# Recognition of a DUF4258 protein by a nanobody

The target, a bacterial DUF4258 domain-containing protein: MKLKYTEHLENRLKLRKIDHDLPGKIFEQANEVYYDDETKYYVAIMEVNLYNKKRDVMVAFDYEDDIVKLLTIHPLKEGQKENRVRNGRWRKA

The starting binder, a nanobody (VHH): QLQLVESGGGLVQAGGSMRLSCAASRNIPLLTVGWHRQAPGKQRELVAKIFLELPYYADSVKGRFTISRDNTKNTVYLQMNSLKVEDTAVYYCAAHGALTSQAYWGQGTQVTVSS

Structure prediction before any mutation:
Amino acid sequence: MKLKYTEHLENRLKLRKIDHDLPGKIFEQANEVYYDDETKYYVAIMEVNLYNKKRDVMVAFDYEDDIVKLLTIHPLKEGQKENRVRNGRWRKA
Amino acid sequence: QLQLVESGGGLVQAGGSMRLSCAASRNIPLLTVGWHRQAPGKQRELVAKIFLELPYYADSVKGRFTISRDNTKNTVYLQMNSLKVEDTAVYYCAAHGALTSQAYWGQGTQVTVSS
Repeated sequence: MKLKYTEHLENRLKLRKIDHDLPGKIFEQANEVYYDDETKYYVAIMEVNLYNKKRDVMVAFDYEDDIVKLLTIHPLKEGQKENRVRNGRWRKA
Repeated sequence: QLQLVESGGGLVQAGGSMRLSCAASRNIPLLTVGWHRQAPGKQRELVAKIFLELPYYADSVKGRFTISRDNTKNTVYLQMNSLKVEDTAVYYCAAHGALTSQAYWGQGTQVTVSS
């Protein structure tokens, strides 16, 4: 699989001052992956140090053929992952 | 840190079937996992690989082999049907990510197809 960042992700990394390598690291090392029934994208989640605090950070992605597109990155609020899994929005992939 | 353990190899008659398993020591849902084989005197060649639900097969095995993944067991399977003598090889499980050229390899399992 080949990994590509979208222009939106590139801009978000700059605006939010997030290390350019972080989305790729999360994608490769995540052990939690969900399918988001609202967006129709996948989400990879990993606990990382971001803004001097350990937090769960999600990366949204899609794939077609041999290309994975990383679409955006967001820190999760406490309990947010659990709520989305419990209400069925995020299904374990 | 990732360990891969193959199982399921052995002796089988031509035309028979066999299933190989590759158990991973941790959940690796976003790594590409595949099977390579090496016959005596030949170079190691890709047989099949899978990313999420997207499989790929070498032309020599299309229609005869099926790769599948069970993430609840951290295991990837290779179902081999209609086996031929030329399928005789050591079969290796490998996993690799999109960002790195380095792969994690298992120890290999011998598959021998007799006529």

The site on the target combines strand residues, including Leu3, Val33, Tyr42, Phe61, Tyr63 and Val68, with helical Gly24, Phe27 and Glu28 and loop residues Met1 and Asn31. Much of this surface is nonpolar. At the start, the binder's CDR1 loop lies against target Phe27, Asn31 and Val33, CDR2 reaches Phe61 and Tyr63, and CDR3 meets Met1, Leu3 and the helix. Numbering is sequential along each chain and follows no antibody scheme.

Every structure and outcome here reflects a computed view of the interface, not a laboratory measurement. Each step applies substitutions to the working design, the best binder so far, and is judged against it.

## 1. L30Y + G97F

Once L30Y + G97F is made, the predicted interaction with the target is severely undermined. Binder Leu30 had rested against target Phe27, Val33 and Phe61, while Gly97 grazed target Glu28. The variant cannot be placed reliably, so its contacts are unknown. Either aromatic ring may be too bulky for its position. The starting binder remains the working design.

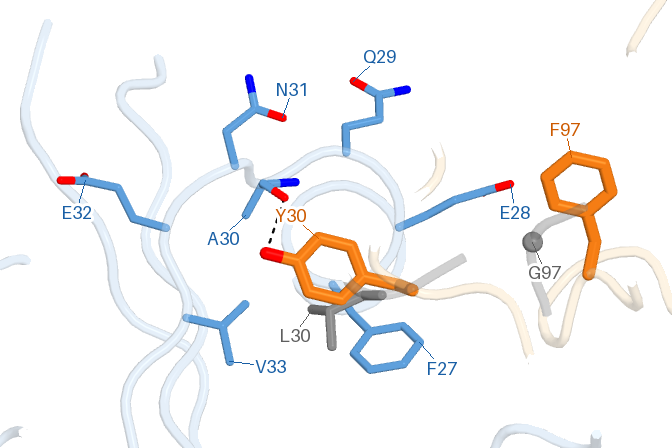
L30Y + G97F near target Phe27, Glu28 and Val33, with old side chains gray, new ones orange and target residues blue. Throughout, dashed lines are the polar contacts of just the one model drawn; the text follows the consensus of the predictions, so the two can differ.

## 2. L31F + G97T

With L31F + G97T on the binder, predicted binding goes up. Thr97 packs against target Glu28, which glycine only brushed, while Phe31 stays as marginal to that glutamate as leucine was. Elsewhere, binder Glu53 gains a hydrogen bond to target Tyr42, and binder Leu52 leaves target Tyr63. The threonine's packing is a plausible contributor, but neither substitution is tested alone. Both are carried forward.

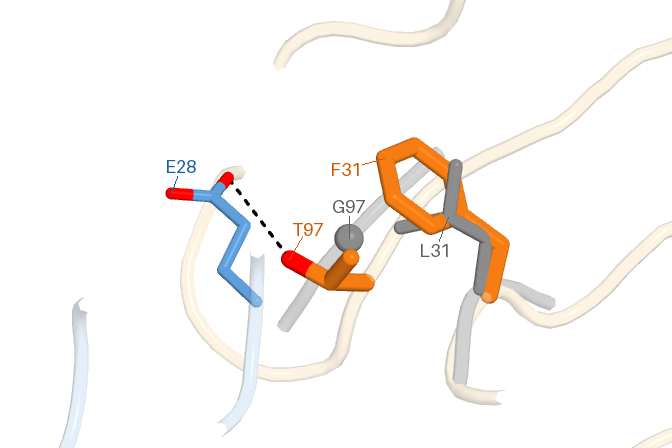
L31F + G97T beside target Glu28.

## 3. H96E

After H96E, the predicted affinity for the target is about the same. Neither histidine nor glutamate at binder position 96 holds a steady contact with the target, which probably explains why the added charge matters so little. The working design keeps His96.

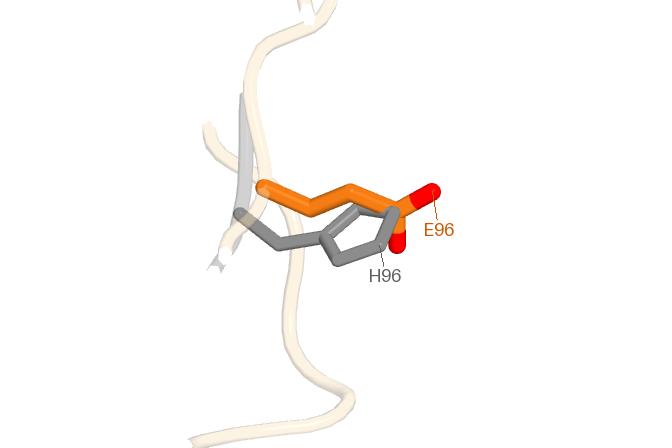
H96E, with no target residue close enough to be drawn.

## 4. T32S

With T32S, the modelled complex stays about as stable as before. Serine, like threonine, only skims target Met1, so the missing methyl group appears to cost little. Binder Ala98 gains contact with target Lys2, while binder Phe51 leaves target Phe27 and binder Glu53 loses its bond to target Tyr42. The substitution is not retained.

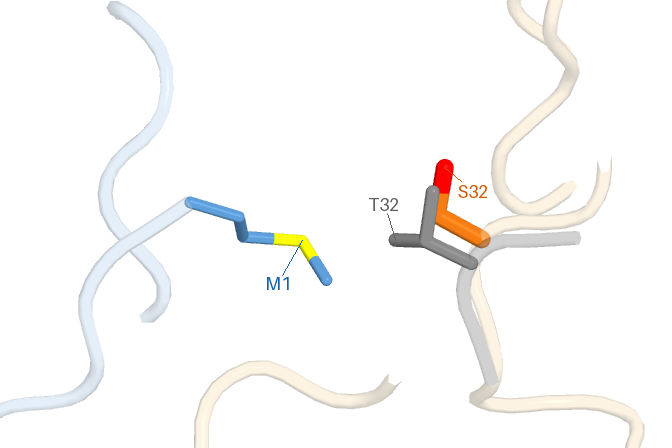
T32S beside target Met1.

## 5. L30I + F51M

For L30I + F51M, the predicted outcome is a loss of affinity. Binder Ile30 keeps target Phe27 but trades Val33 and Phe61 for Glu28. Binder Met51 holds target Met1 and Tyr63 but misses Phe27 and Val68, which the phenyl ring reached. Binder Glu53 exchanges its bond to target Tyr42 for a salt bridge with Arg91. Poorer nonpolar packing at either substituted position could explain the loss, and the pair is dropped.

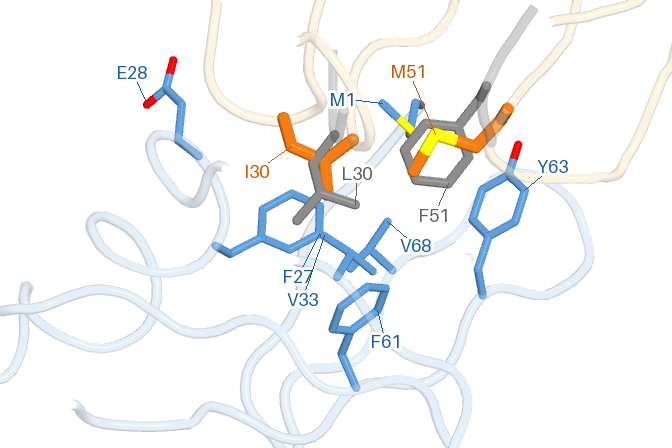
L30I + F51M among target Met1, Phe27, Val33, Phe61, Tyr63 and Val68.

## 6. P29I + T32V + T97S

Once P29I + T32V + T97S is made, the predicted interaction is strengthened. Binder Ile29 preserves proline's contacts with target Asn31 and Val33. Binder Val32, with a methyl in place of threonine's hydroxyl, now packs against the nonpolar target Met1. Binder Ser97 hydrogen-bonds to target Glu28, where threonine simply packed.

Binder Arg26 also gains a hydrogen bond to the target backbone at Glu28, as binder Asn27 loses its backbone partner at target Asn31. Better chemical matching at positions 32 and 97 may help, though the credit cannot be divided. All three substitutions enter the working design.

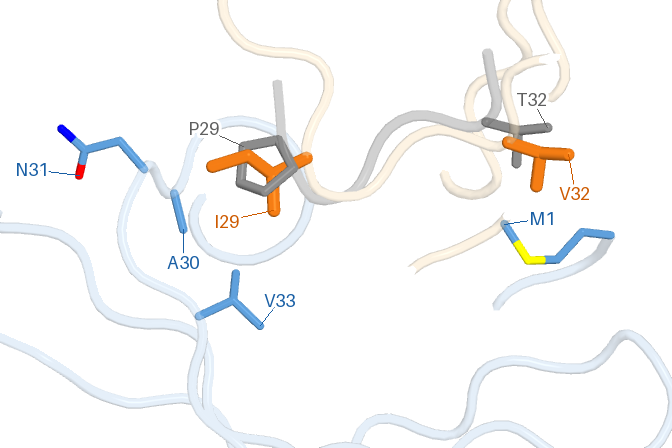
P29I + T32V near target Met1, Asn31 and Val33.

## 7. L54S + S97D

With L54S + S97D on the binder, predicted binding falls sharply, and no dependable pose emerges. Binder Leu54 had leaned on target Tyr63, and Ser97 had bonded to target Glu28. Aspartate would set one negative charge beside another, while serine at 54 offers less nonpolar surface. Either could be responsible, and neither is kept.

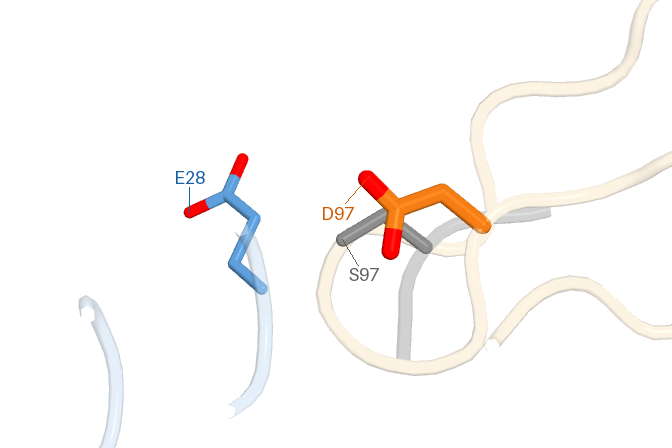
S97D beside target Glu28.

## 8. R26Q + F31N + L52D

After R26Q + F31N + L52D, the predicted affinity is much lower. In the working design, Arg26 bonds to the backbone of target Glu28, Phe31 now packs against that same residue, and Leu52 lies on target Tyr42 and Phe61. The variant's placement is uncertain. Making packing residues polar is a likely cost, particularly with a charge beside aromatic rings, but the effects cannot be separated. The set is discarded.

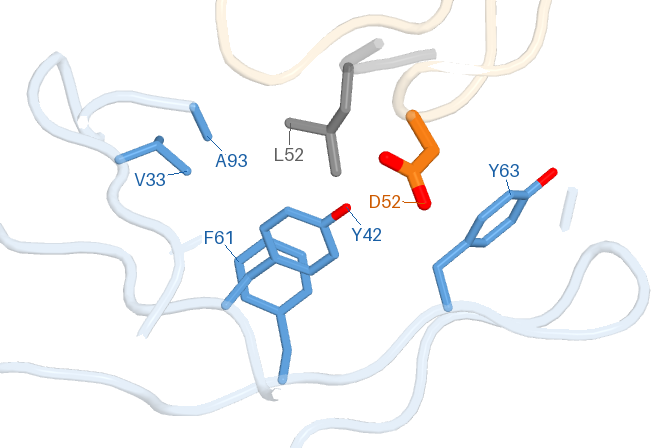
L52D, with the variant laid onto the earlier design's pose, near target Val33, Tyr42, Phe61 and Tyr63.

## 9. R26G + A98S

Owing to R26G + A98S, the modelled complex weakens greatly and has no well-defined arrangement. Binder Arg26 had bonded to the target backbone at Glu28, and binder Ala98 had touched target Met1 and Leu3. Glycine may loosen CDR1, and serine may bring a hydroxyl into surroundings that prefer hydrocarbon. The working design is unchanged.

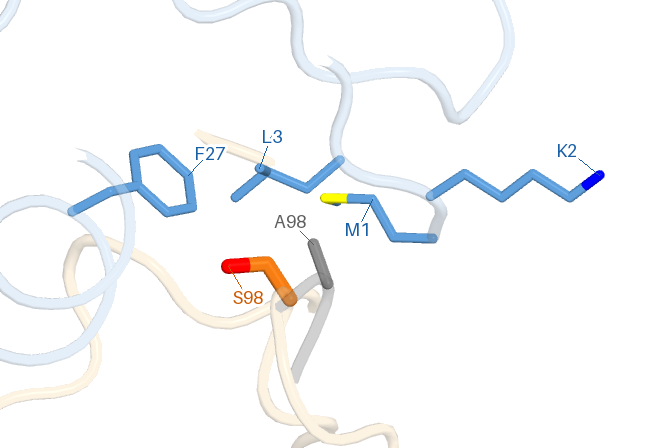
A98S near target Met1, Lys2, Leu3 and Phe27.

## 10. L52I

For L52I, the prediction is essentially no change in affinity. Binder Ile52 retains leucine's contacts with target Tyr42 and Phe61 and also reaches Ala93. The position seems to accept either aliphatic shape, and the extra contact brings no evident benefit. Leu52 stays.

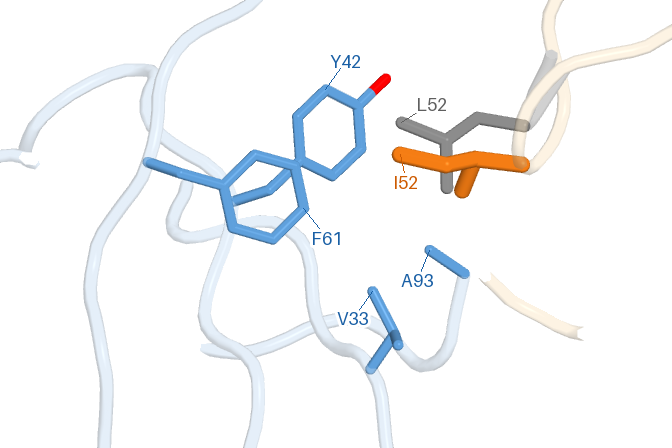
L52I among target Val33, Tyr42, Phe61 and Ala93.

## 11. I29L + S97D

Once I29L + S97D is made, the predicted interaction is badly undermined. Binder Ile29 had packed against target Asn31 and Val33, and Ser97 had bonded to target Glu28, but the variant gives no trustworthy contacts to compare. The recurrence of S97D from step 7 suggests repulsion by Glu28, although I29L may share the blame. Both are dropped.

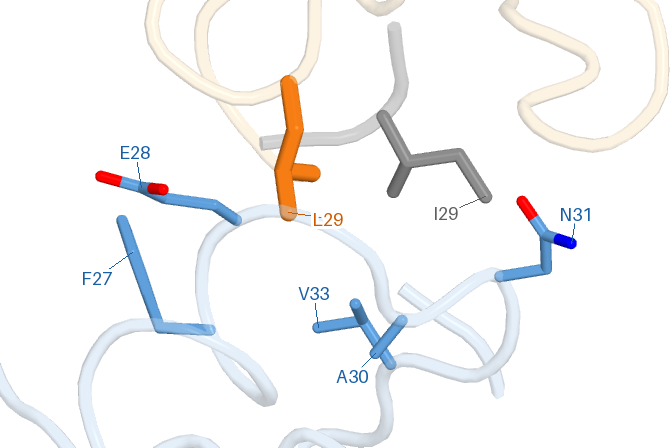
I29L near target Phe27, Ala30, Asn31 and Val33.

## 12. L52D + S97L

L52D + S97L on the binder sends predicted binding far down, leaving the pose unresolved. Aspartate replaces the leucine that lay on target Tyr42 and Phe61, and would be costly to strip of water there. Leucine at binder position 97 adds bulk and has no hydroxyl to offer target Glu28. Either mismatch might suffice, and the pair is rejected.

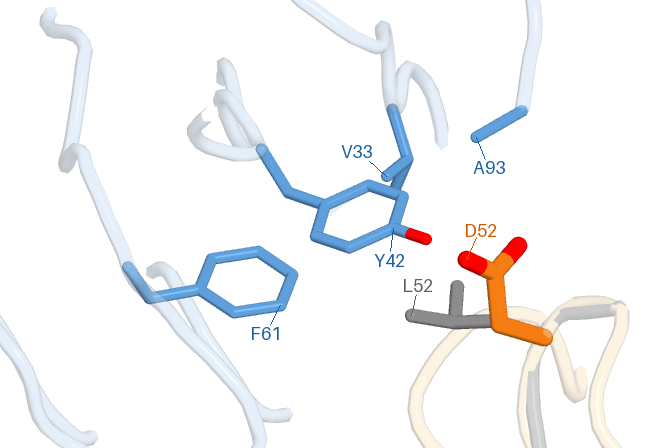
L52D, with the variant superimposed on the earlier design's pose, near target Val33, Tyr42, Phe61 and Ala93.

## 13. F31N

After F31N, the expected affinity is much lower. Binder Phe31 had packed against target Glu28, whereas the asparagine makes no lasting contact. Binder Arg26 also loses its bond to that glutamate's backbone. The ring may therefore both cover Glu28 and help shape CDR1. This substitution alone could account for much of the loss in step 8, and Phe31 is kept.

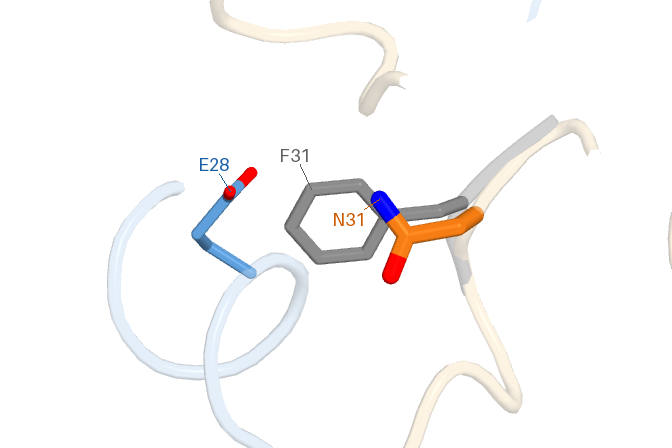
F31N beside target Glu28.

## 14. L99F + S101F

Owing to L99F + S101F, the modelled complex weakens markedly. Binder Phe99 keeps leucine's contacts with target Leu3 and Gly24 but loses Glu28. Binder position 101 has no steady contact before or after. A rigid ring at 99 may fit poorly against the helix, though an indirect effect of Phe101 on CDR3 is also possible. Neither is adopted.

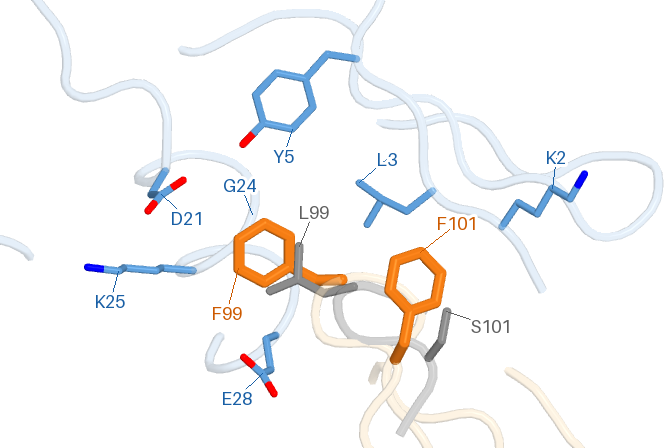
L99F + S101F, with target residues including Leu3, Gly24 and Glu28.

## 15. I29W + K49N

For I29W + K49N, the predicted outcome is a large loss of affinity. Binder Trp29 still meets target Val33 but exchanges Asn31 for Ala93. Binder Asn49 loses lysine's faint contact with target Asp66. The indole may be too large, or the lysine's attraction to aspartate may matter more than that contact suggests. The working design stands.

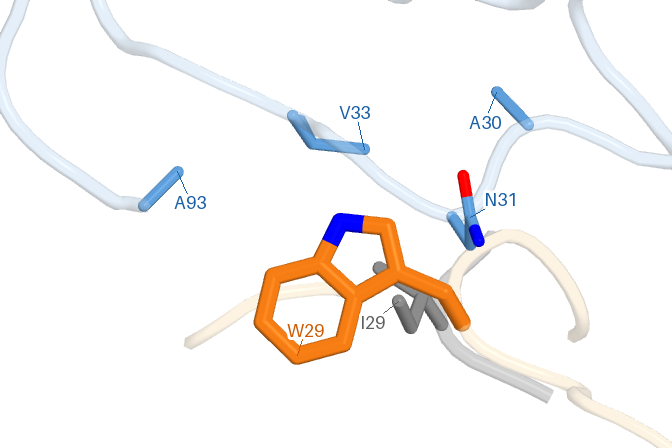
I29W near target Ala30, Asn31, Val33 and Ala93.

## 16. A98V

Once A98V is made, the predicted interaction is strengthened. Binder Val98 keeps alanine's contacts with target Met1 and Leu3 and extends to Phe27 and Val68. Its added methyl groups appear to fill nonpolar space that alanine left open. Here the gain can be assigned to a single substitution, which joins the working design.

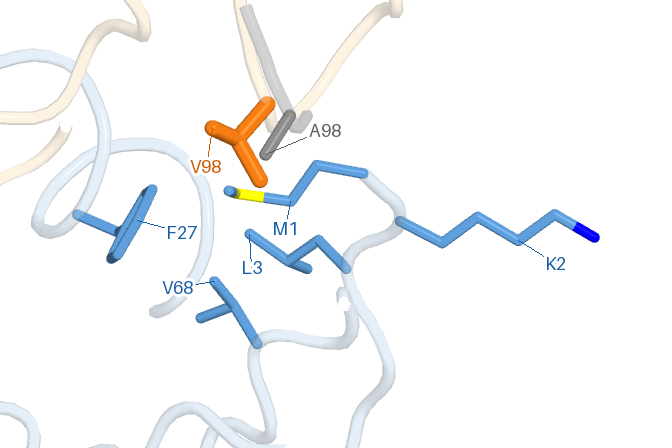
A98V among target Met1, Leu3, Phe27 and Val68.

## 17. E53Y + L54Y + S97K

With E53Y + L54Y + S97K on the binder, predicted binding drops steeply. Tyr53 packs against target Ala93, which glutamate only grazed, and Tyr54 keeps leucine's contact with target Tyr63. In place of serine's hydrogen bond, Lys97 lies against target Glu28 and bonds to its backbone, forming no salt bridge.

Meanwhile, binder Arg26 and Phe31 both lose hold of target Glu28, and binder Ile29 shifts from target Asn31 to Ala93. The long lysine may crowd CDR1 aside, though the tyrosines could contribute. None is retained.

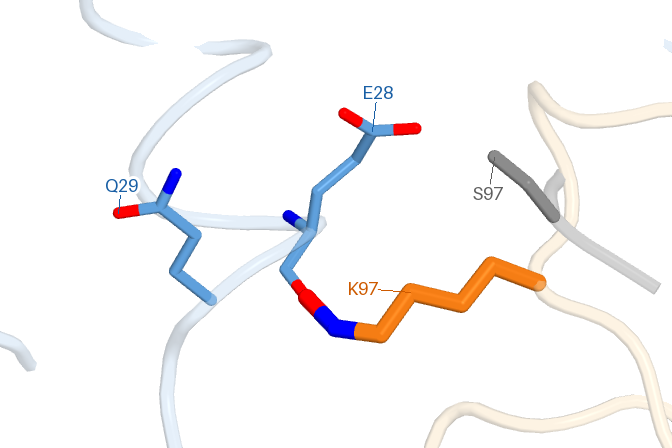
S97K beside target Glu28 and Gln29.

## 18. N27S + E53H + L99I

After N27S + E53H + L99I, the computed affinity is lower. Binder Ser27 bonds to the target backbone at Ala30 instead of Gln29 and touches target Asn31. Binder His53 brushes target Tyr42 instead of Ala93. Binder Ile99 keeps target Leu3 and Gly24 but swaps Glu28 for Phe27.

Unchanged binder residues suffer too: Arg26 loses its backbone bond, Ile29 leaves target Asn31, and Val98 leaves target Val68. These losses suggest that the loops seat less well, with no single cause established. The set is dropped.

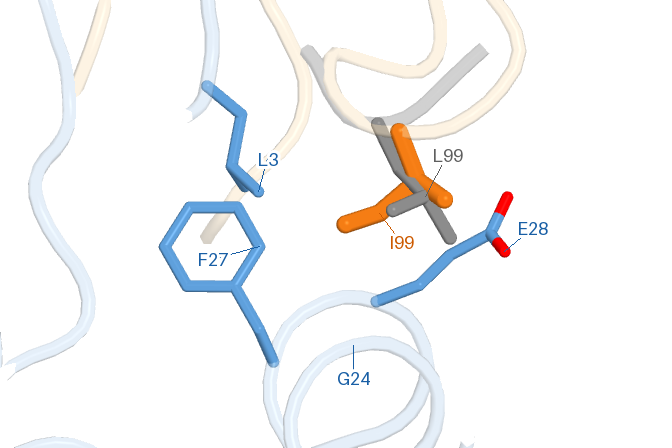
L99I among target Leu3, Gly24, Phe27 and Glu28.

## 19. L30I

Owing to L30I, the modelled complex weakens greatly. As in step 5, binder Ile30 keeps target Phe27 and gains Glu28 but gives up Val33 and Phe61. A new hydrogen bond from binder Asn27 to target Asn31 and a salt bridge from binder Glu53 to target Arg91 do not compensate. Leucine branches farther from the backbone than isoleucine, which probably lets it seat more deeply. Leu30 stays.

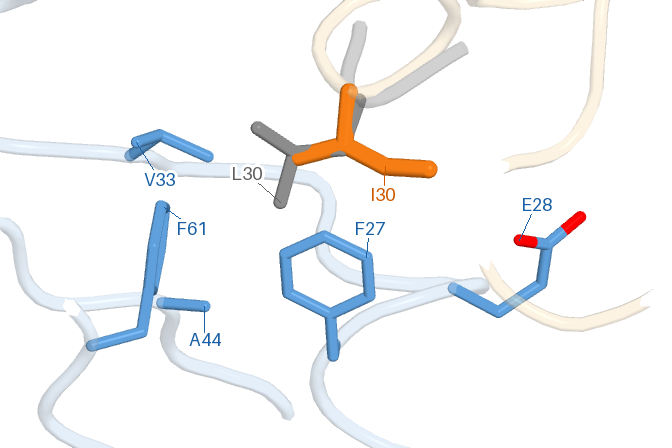
L30I among target Phe27, Glu28, Val33, Ala44 and Phe61.

## The final design and what the target wants

The best design overall comes from step 16 and is predicted to bind far better than the starting nanobody, from which it differs by P29I + L31F + T32V + G97S + A98V.

Its sequence: QLQLVESGGGLVQAGGSMRLSCAASRNIILFVVGWHRQAPGKQRELVAKIFLELPYYADSVKGRFTISRDNTKNTVYLQMNSLKVEDTAVYYCAAHSVLTSQAYWGQGTQVTVSS

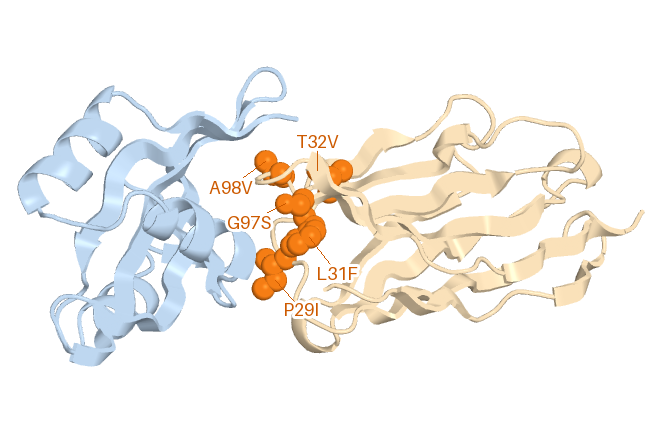
The whole final complex, with the target pale blue, the binder pale orange and side chains that differ from the start as orange spheres.

The predictions favor a binder that covers the nonpolar surface around target Phe27 with closely fitted side chains. Single substitutions give the clearest evidence: leucine at binder position 30 reaches target Val33 and Phe61, valine at 98 fits among target Met1, Leu3, Phe27 and Val68, and phenylalanine at 31 serves far better than asparagine against target Glu28. Position 52 accepts leucine or isoleucine near target Tyr42.

Combined substitutions lend less direct support to binder Ile29, Val32, Phe51, Leu54 and Leu99 as packing residues. They also favor a small hydroxyl side chain at 97 to bond with target Glu28, with binder Arg26 engaging that residue's backbone.

The predictions argue against isoleucine at 30 and asparagine at 31. More tentatively, they disfavor charged or bulky residues at 97, aspartate at 52, serine at 98, and aromatic rings at 29, 30 or 99. In these models, new polar contacts at the edge of the site do not make up for lost packing at its center.